# Mutations in a minibinder designed against disulfide oxidoreductase

The target was a disulfide oxidoreductase.

Target sequence: MEQKSETGKITKDMIIGEILQKNPETSEVFMELGIHCIGCHGGAFESLEDGLKAHGKTDKDVEEAVKKMNEIVGKKKAD

Starting binder sequence: DKSLDELLDEMLEAGKDPNKEKEVAKLIDEIIRNFKKLLKRLRSKISKKTQKLAKFHISNLKEARKNVKNLMMIKIVYQMGKRILRKMLN

In silico complex, binder last:
Amino acid sequence: MEQKSETGKITKDMIIGEILQKNPETSEVFMELGIHCIGCHGGAFESLEDGLKAHGKTDKDVEEAVKKMNEIVGKKKAD
Amino acid sequence: DKSLDELLDEMLEAGKDPNKEKEVAKLIDEIIRNFKKLLKRLRSKISKKTQKLAKFHISNLKEARKNVKNLMMIKIVYQMGKRILRKMLN
């Protein structure tokens, strides 16, 4: 049986609203970063990177968020 | 008496029509009230992580309430609502 592992499906330049519509479970990454609502800075129409930086997050925070989001999506697919 | 599942479906459908702002606003208010009641009722039966997710979802519903014409936000809270409702009930 061939293992098909696709990591990196979610990228920092993807629009937050599109990420969350397809993968609503990834919203918990925003909560863990201390962001109390997703749309408060117009963030649903912004890229993941731009939205996180608008909440004062660094490039490292963005990279970690992408990693966590892909881990969450990958774990769901392994079911 | 409509379930939270049905209210979420109605919110999404009404949100697609820009002439139904008042209906969307009423639906969001009702959804917020019902999620708060459900969270209060189930608090001891669900994990603390699920409780935090439910509170996070209520905050996002309140944000969507501020501009009911924001279809992207309506779609987000629809999908999040369906997911957290399943987690709270199972």
């Amino acid at each position: 049986m061939e293992q098909k592992s696709e990591t990196g499906k979610i990228t920092k330049d993807m629009i937050i609203g599109e990420i969350l519509q397809k993968n609503p479970e990834t919203s918990e990454v925003f909560m863990e970063l201390g962001i109390h609502c997703i749309g408060c800075h117009g963030g649903a129409f912004e890229s993941l990177e731009d939205g996180l930086k608008a909440h004062g997050k660094t490039d490292k925070d963005v990279e970690e968020a992408v990693k966590k989001m892909n881990e969450i999506v990958g774990k769901k697919k392994a079911d | 008496d409509k379930s939270l599942d049905e209210l979420l479906d109605e919110m999404l459908e009404a949100g697609k029509d820009p002439n139904k702002e008042k209906e969307v606003a009423k639906l969001i208010d009702e959804i917020i009230r019902n999620f708060k009641k459900l969270l209060k009722r189930l608090r001891s039966k669900i994990s603390k992580k699920t409780q935090k997710l439910a509170k996070f979802h209520i905050s996002n519903l309140k944000e969507a309430r501020k501009n009911v014409k924001n279809l992207m936000m309506i779609k987000i809270v629809y999908q999040m609502g369906k997911r957290i409702l399943r987690k709270m009930l199972n």

All structures and outcomes here were predicted by computation, not measured in an assay.

## Design 1: p.Lys75Arg

Binder Lys75, in helix 4, lay against target Gln21 and was replaced by arginine. With p.Lys75Arg, the modelled complex seemed about as tightly bound as before. Arg75 met the same glutamine, and one long, positively charged side chain apparently served as well as the other. The starting sequence remained the baseline, the best design so far and the parent of the next.

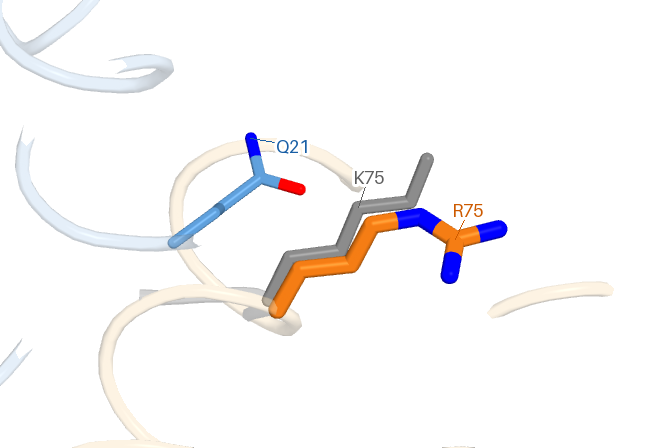
The p.Lys75Arg site, with the old side chain in gray, the new one in orange and target Gln21 in blue. Each close-up shows one of several predicted models, with close polar atoms joined by dashes; the description keeps to bonds found in a majority of the models.

## Design 2: p.Lys75Glu

The same lysine beside target Gln21 was changed to glutamate, reversing its charge. The binder with p.Lys75Glu was predicted to be a weaker hit than the baseline. It could not be placed reliably on the target, so its contacts were unknown. One possible cause was repulsion, since the target helix bearing Gln21 also carried Glu18. The mutation was discarded.

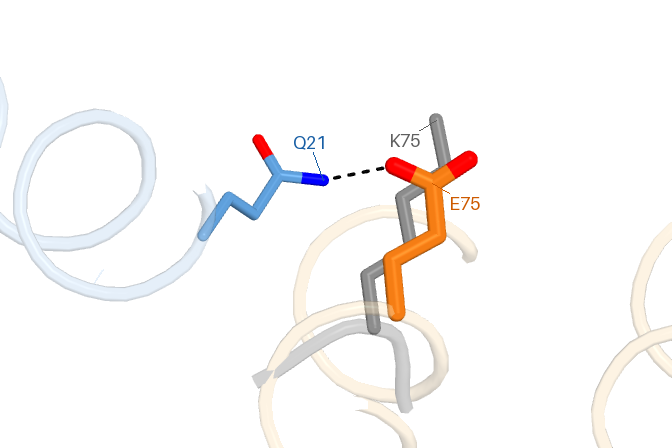
The p.Lys75Glu site beside target Gln21.

## Design 3: p.Gly81Ser

Binder Gly81, in helix 4, had no consistent contact with the target and was changed to serine. It seemed that p.Gly81Ser left predicted affinity about where it was. Ser81 also found no regular partner, while binder Asn60 stopped packing against target Ile38. Serine generally suits a helix somewhat better than glycine, but no benefit was evident, and Gly81 was retained.

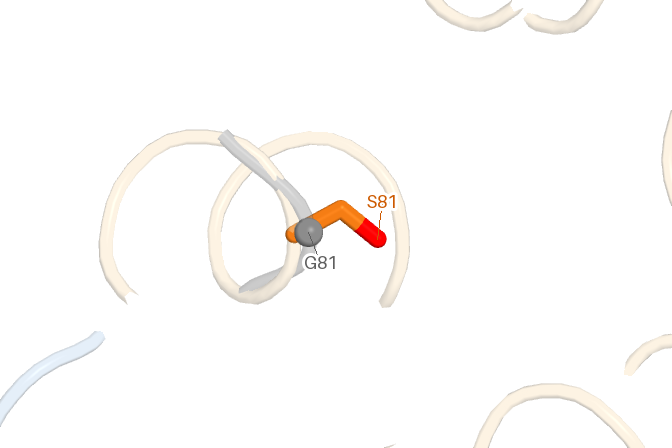
The p.Gly81Ser site, with no target residue near enough to be drawn.

## Design 4: p.Lys75Ile + p.Gln79Met

Two polar residues one turn apart in binder helix 4 were made hydrophobic. Lys75 had touched target Gln21, and Gln79 had touched both Gln21 and Pro24. The p.Lys75Ile + p.Gln79Met variant showed reduced binding in the prediction. No dependable bound arrangement emerged. Nonpolar side chains may have been poor neighbours for the amide of target Gln21, although the loss could not be assigned to either mutation. Neither was kept.

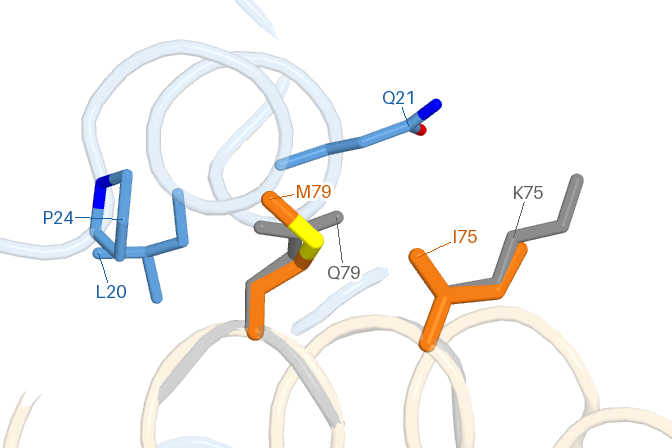
The p.Lys75Ile + p.Gln79Met sites with target Leu20, Gln21 and Pro24.

## Design 5: p.Arg83Tyr

Binder Arg83, farther along helix 4, rested against target Pro24 and Glu25 and was replaced by tyrosine. Following p.Arg83Tyr, the binder was predicted to bind far more strongly.

Tyr83 preserved both contacts and added a hydrogen bond to target Glu28. Elsewhere, binder Lys49 gained a salt bridge to target Glu32, and binder Asn70 lost contact with target Phe45. The aromatic ring probably offered the proline a firmer surface than the flexible arginine had, while holding its hydroxyl within reach of Glu28. This design became the baseline.

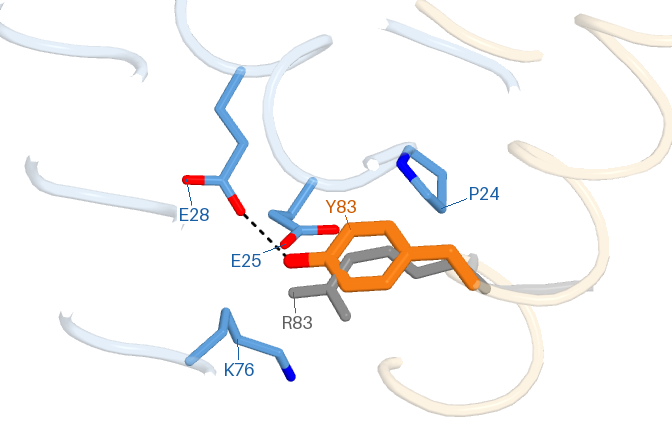
The p.Arg83Tyr site with target Pro24, Glu25, Glu28 and Lys76.

## Design 6: p.Ile76Leu

Binder Ile76, in helix 4, sat against target Gly17 and Leu20 and was exchanged for its isomer, leucine. With p.Ile76Leu, the modelled complex seemed more loosely bound.

Leu76 reached Leu20 but no longer Gly17, and binder Met80 lost contact with target Ser27. New contacts from binder Asn70 to target Phe45 and from binder Met73 to target Gly39 did not compensate. Isoleucine branches at the β-carbon and leucine one carbon farther out, so bulk close to the backbone may have been needed to cover the glycine. Ile76 stayed.

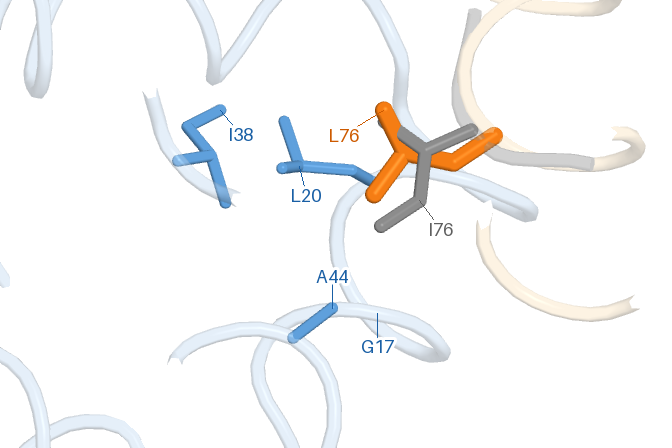
The p.Ile76Leu site with target Gly17, Leu20, Ile38 and Ala44.

## Design 7: p.Ser59Leu

Binder Ser59, in helix 3, only grazed target His36 and Cys37 and was enlarged to leucine. The binder with p.Ser59Leu was computed to be a hit comparable to the baseline. Leu59 made just a glancing contact with His36, while binder Tyr83 gained packing against target Glu28. The added hydrophobic bulk apparently found little surface to cover, and it was not adopted.

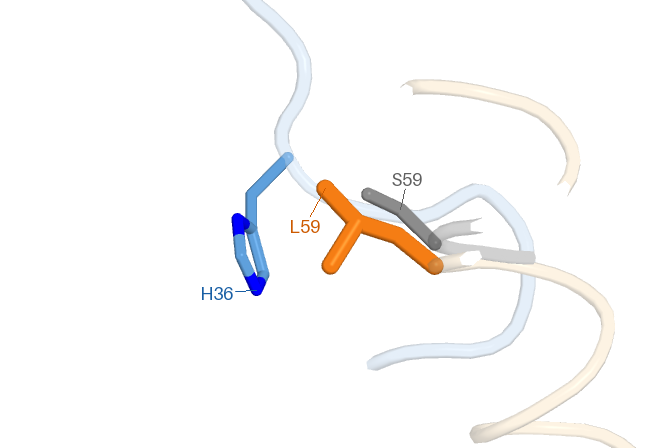
The p.Ser59Leu site beside target His36.

## Design 8: p.Lys49Arg

Binder Lys49, in helix 3, formed salt bridges with target Glu28 and Glu32 and was changed to arginine. It seemed that p.Lys49Arg left predicted affinity higher.

Arg49 kept both salt bridges and also lay against target Met31 and Glu32, while binder Tyr83 gained packing against Glu28. The broad, flat guanidinium group probably allowed one side chain to pair with two carboxylates and cover more of the target helix. The mutation joined p.Arg83Tyr in the baseline.

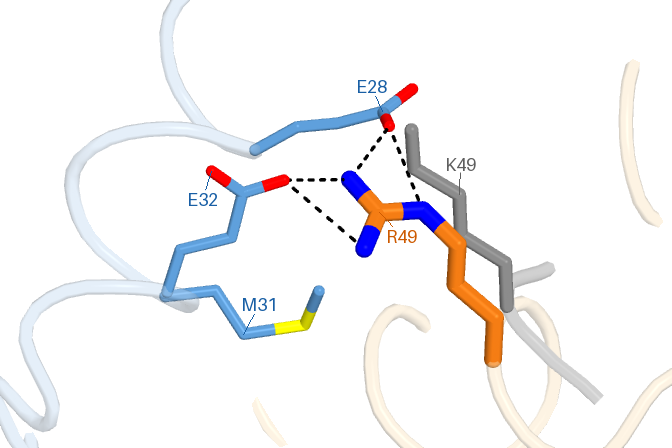
The p.Lys49Arg site with target Glu28, Met31 and Glu32.

## Design 9: p.Tyr83Ile

Binder Tyr83, which now touched target Pro24, Glu25 and Glu28 and hydrogen-bonded to the last, was replaced by isoleucine. The p.Tyr83Ile variant showed greatly reduced predicted binding.

Ile83 still met Pro24 and Glu25 but made no contact with Glu28, and binder Gln79 parted from target Gln21. Hydrophobicity alone therefore appeared insufficient. Arginine and isoleucine had both missed Glu28, which suggested that tyrosine owed its advantage to engaging that residue. Tyr83 was retained.

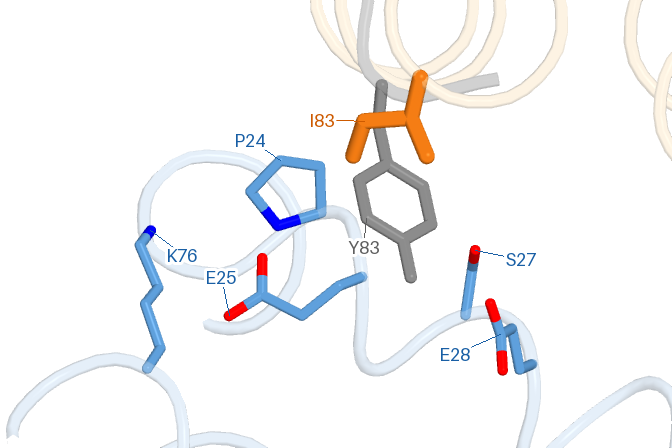
The p.Tyr83Ile site with target Pro24, Glu25, Ser27, Glu28 and Lys76.

## Design 10: p.Ile76Val

Binder Ile76, in contact with target Gly17 and Leu20, was shortened by one carbon to valine. Following p.Ile76Val, the binder was expected to bind about as strongly as before. Val76 kept both contacts, as leucine had not. Valine shares the β-branch of isoleucine, so branching seemed to matter more here than length. The baseline was unchanged.

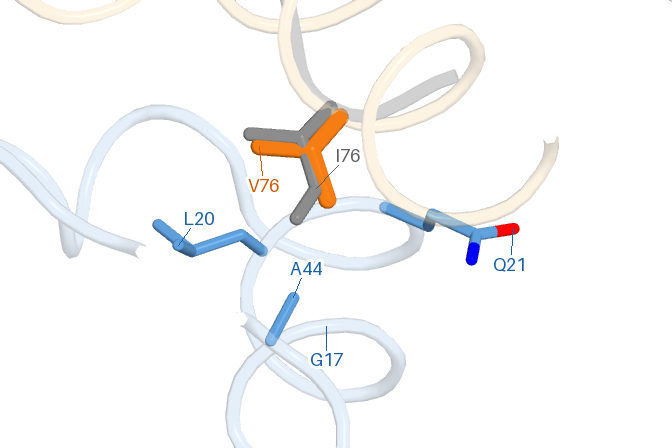
The p.Ile76Val site with target Gly17, Leu20, Gln21 and Ala44.

## Design 11: p.Lys52Met + p.Ser59Glu

In binder helix 3, Lys52 leaned on target Met31 and became methionine, while Ser59, at the fringe of target His36 and Cys37, became glutamate. With p.Lys52Met + p.Ser59Glu, the modelled complex seemed about as tightly bound as the baseline. Met52 only brushed Met31, and Glu59 remained as peripheral as the serine. The pair appeared tolerated despite making the binder less positive, but it was not carried forward.

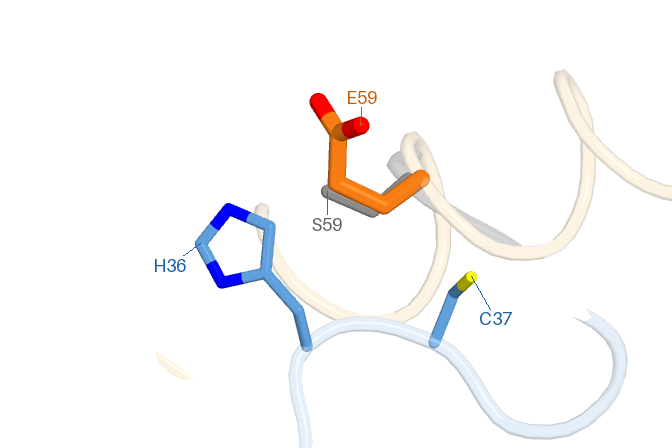
The p.Ser59Glu site of the double mutant, with target His36 and Cys37.

## Design 12: p.Ser59Glu

Binder Ser59, with its faint contacts to target His36 and Cys37, was next changed to glutamate alone. The binder with p.Ser59Glu was predicted to be a hit on a par with the baseline. This time Glu59 settled against His36 and formed a hydrogen bond with it. A bond at the edge of an interface often merely replaces bonds to water, which may explain the lack of gain. Ser59 stayed.

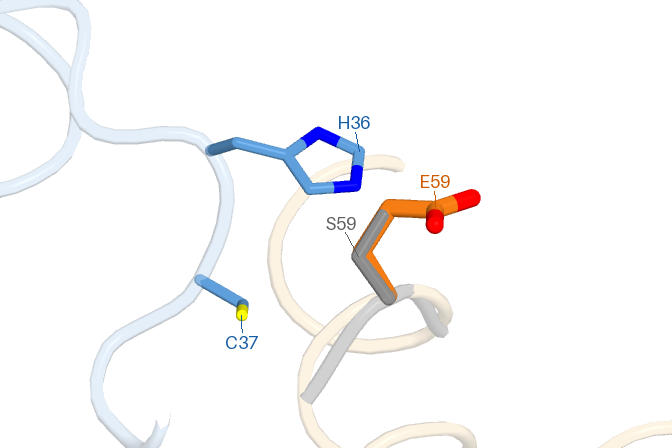
The single p.Ser59Glu mutation with target His36 and Cys37.

## Design 13: p.Asn67Ala + p.Ile76Val

Binder Asn67, a loop residue without a regular target partner, became alanine, and Ile76, against target Gly17 and Leu20, became valine. It seemed that p.Asn67Ala + p.Ile76Val left computed affinity roughly where it was. Ala67 made no lasting contact, and Val76 kept both neighbours. Binder Met80 gained a contact with target Leu20, while binder Glu63 lost one with target Gly39. These shifts apparently mattered little overall, and the baseline stood.

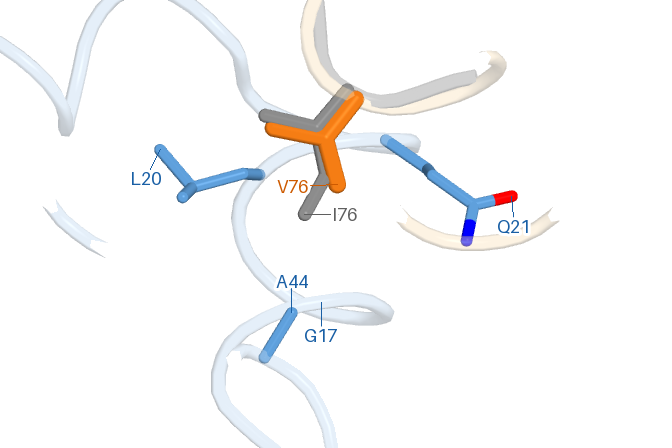
The p.Ile76Val site in design 13, with target Gly17, Leu20, Gln21 and Ala44.

## Design 14: p.Phe56Tyr + p.Glu63Gly

In binder helix 3, Phe56 nestled among target Ser27, Phe30, Met31, His36 and Ile38, and Glu63 lay along target Cys37, Gly39 and Cys40. They became tyrosine and glycine, respectively. The p.Phe56Tyr + p.Glu63Gly variant showed essentially unchanged predicted binding.

Tyr56 gave up Ser27 but touched target Ile35 and hydrogen-bonded to its backbone, whereas Gly63 scarcely reached the two cysteines. Binder Ser59 gained a hydrogen bond to the backbone of target His36, and binder Arg49 lost contact with Met31. Gains may have offset losses, or both mutations may have been neutral. Neither was kept.

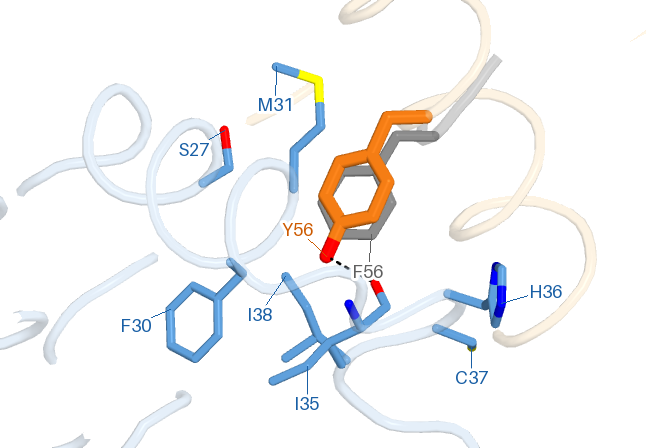
The p.Phe56Tyr site with target Ser27, Phe30, Met31, Ile35, His36, Cys37 and Ile38.

## Design 15: p.Asp1Ser + p.Ile76Val

The binder's N-terminal Asp1, which had no persistent target contact, became serine, and Ile76, against target Gly17 and Leu20, became valine. Following p.Asp1Ser + p.Ile76Val, the binder was predicted to bind more strongly.

Ser1 likewise had no persistent partner, and Val76 touched the same residues as isoleucine. Valine alone had been neutral on this baseline, which pointed to p.Asp1Ser or to the combination, but the contacts did not explain the gain. Both mutations entered the baseline.

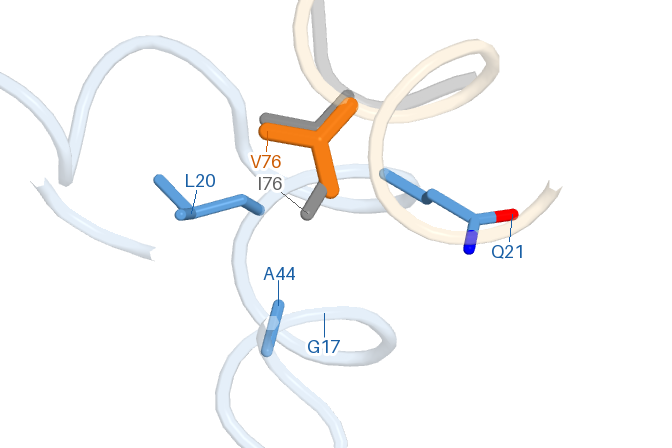
The p.Ile76Val site in design 15, with target Gly17, Leu20, Gln21 and Ala44.

## Design 16: p.Glu63Lys + p.Val76Arg

Binder Glu63, alongside target Cys37, Gly39 and Cys40, became lysine, and Val76, over target Gly17 and Leu20, became arginine. With p.Glu63Lys + p.Val76Arg, the modelled complex seemed far more loosely bound.

Lys63 retained only Cys37, and Arg76 only Leu20. Binder Phe56 lost target Phe30, and binder Asn60 lost both its packing against target Ile38 and its hydrogen bond to that residue's backbone. A long, charged arginine in a snug nonpolar site could have pushed the surfaces apart, but its effect was not separated from the charge reversal at position 63. Both mutations were discarded.

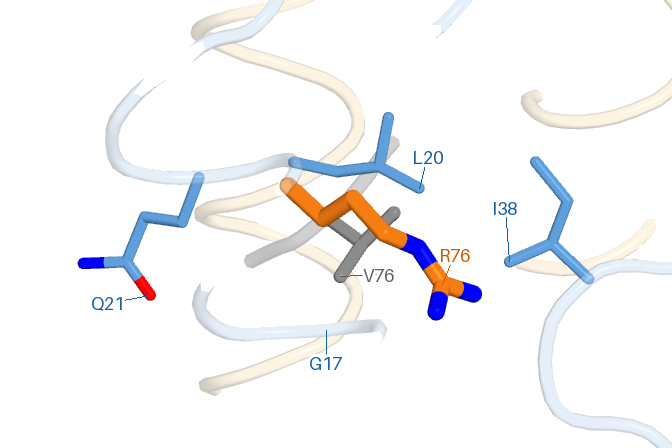
The p.Val76Arg site with target Gly17, Leu20, Gln21 and Ile38.

## Design 17: p.Lys75Thr

Binder Lys75, still against target Gln21, was replaced by the shorter, uncharged threonine. The binder with p.Lys75Thr was predicted to be a hit comparable to the baseline. Thr75 maintained the contact, so a positive charge appeared dispensable, at least in this background. The earlier loss with glutamate thus more plausibly reflected the added negative charge. Lys75 was retained.

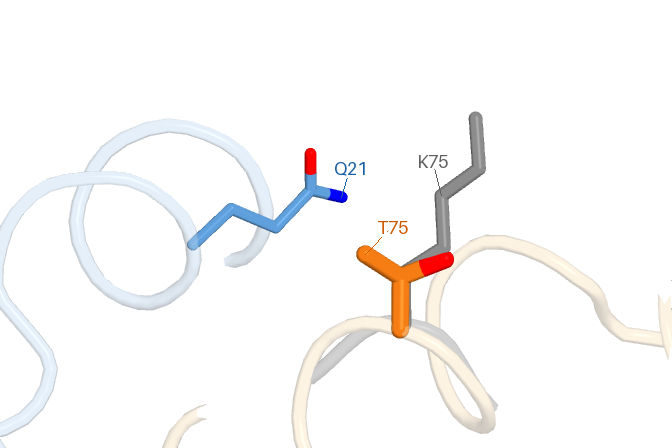
The p.Lys75Thr site beside target Gln21.

## The resulting binder: p.Asp1Ser + p.Lys49Arg + p.Ile76Val + p.Arg83Tyr

Design 15 was the best overall. Its interface was modelled with confidence, and it was predicted to bind far better than the starting binder.

Final binder sequence: SKSLDELLDEMLEAGKDPNKEKEVAKLIDEIIRNFKKLLKRLRSKISKRTQKLAKFHISNLKEARKNVKNLMMIKVVYQMGKYILRKMLN

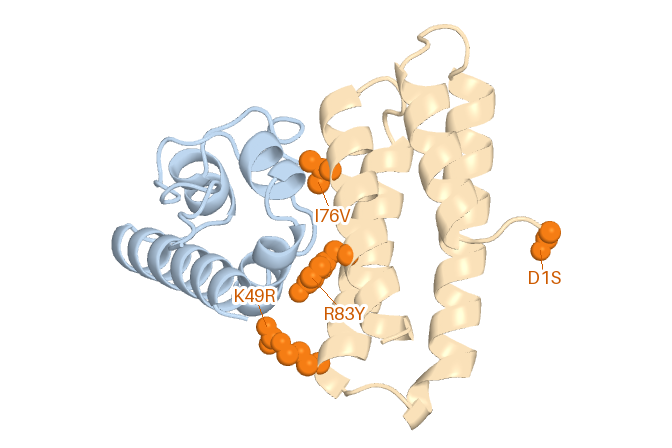
The whole final complex, with the target in pale blue, the binder in pale orange and the side chains that differ from the start as orange spheres.

## What the predictions favored for this target

Binder helices 3 and 4 carried most of the interface, and both gains traceable to single mutations lay around target Glu28. The predictions favored tyrosine at binder position 83, with its ring against target Pro24 and Glu25 and a hydrogen bond to Glu28. At position 49 they favored arginine, bridging target Glu28 and Glu32 while touching Met31. At position 76 they favored a β-branched hydrophobic residue, valine or isoleucine, over target Gly17 and Leu20.

The best design also kept an aromatic ring at binder position 56, between target Met31 and Ile38. Binder Leu53, Met72, Met73 and Met80 supplied nonpolar packing, while Asn60 and Asn70 hydrogen-bonded to the target backbone at Ile38 and Gly43, respectively. These supporting residues were never varied, so their preferences remained untested. Position 75 accepted lysine, arginine or threonine, and neither leucine nor glutamate offered an advantage at position 59.

The predictions argued against glutamate at binder position 75, leucine at 76 and isoleucine at 83. They also disfavored p.Lys75Ile + p.Gln79Met and, strongly, p.Glu63Lys + p.Val76Arg, although these were judged only as pairs.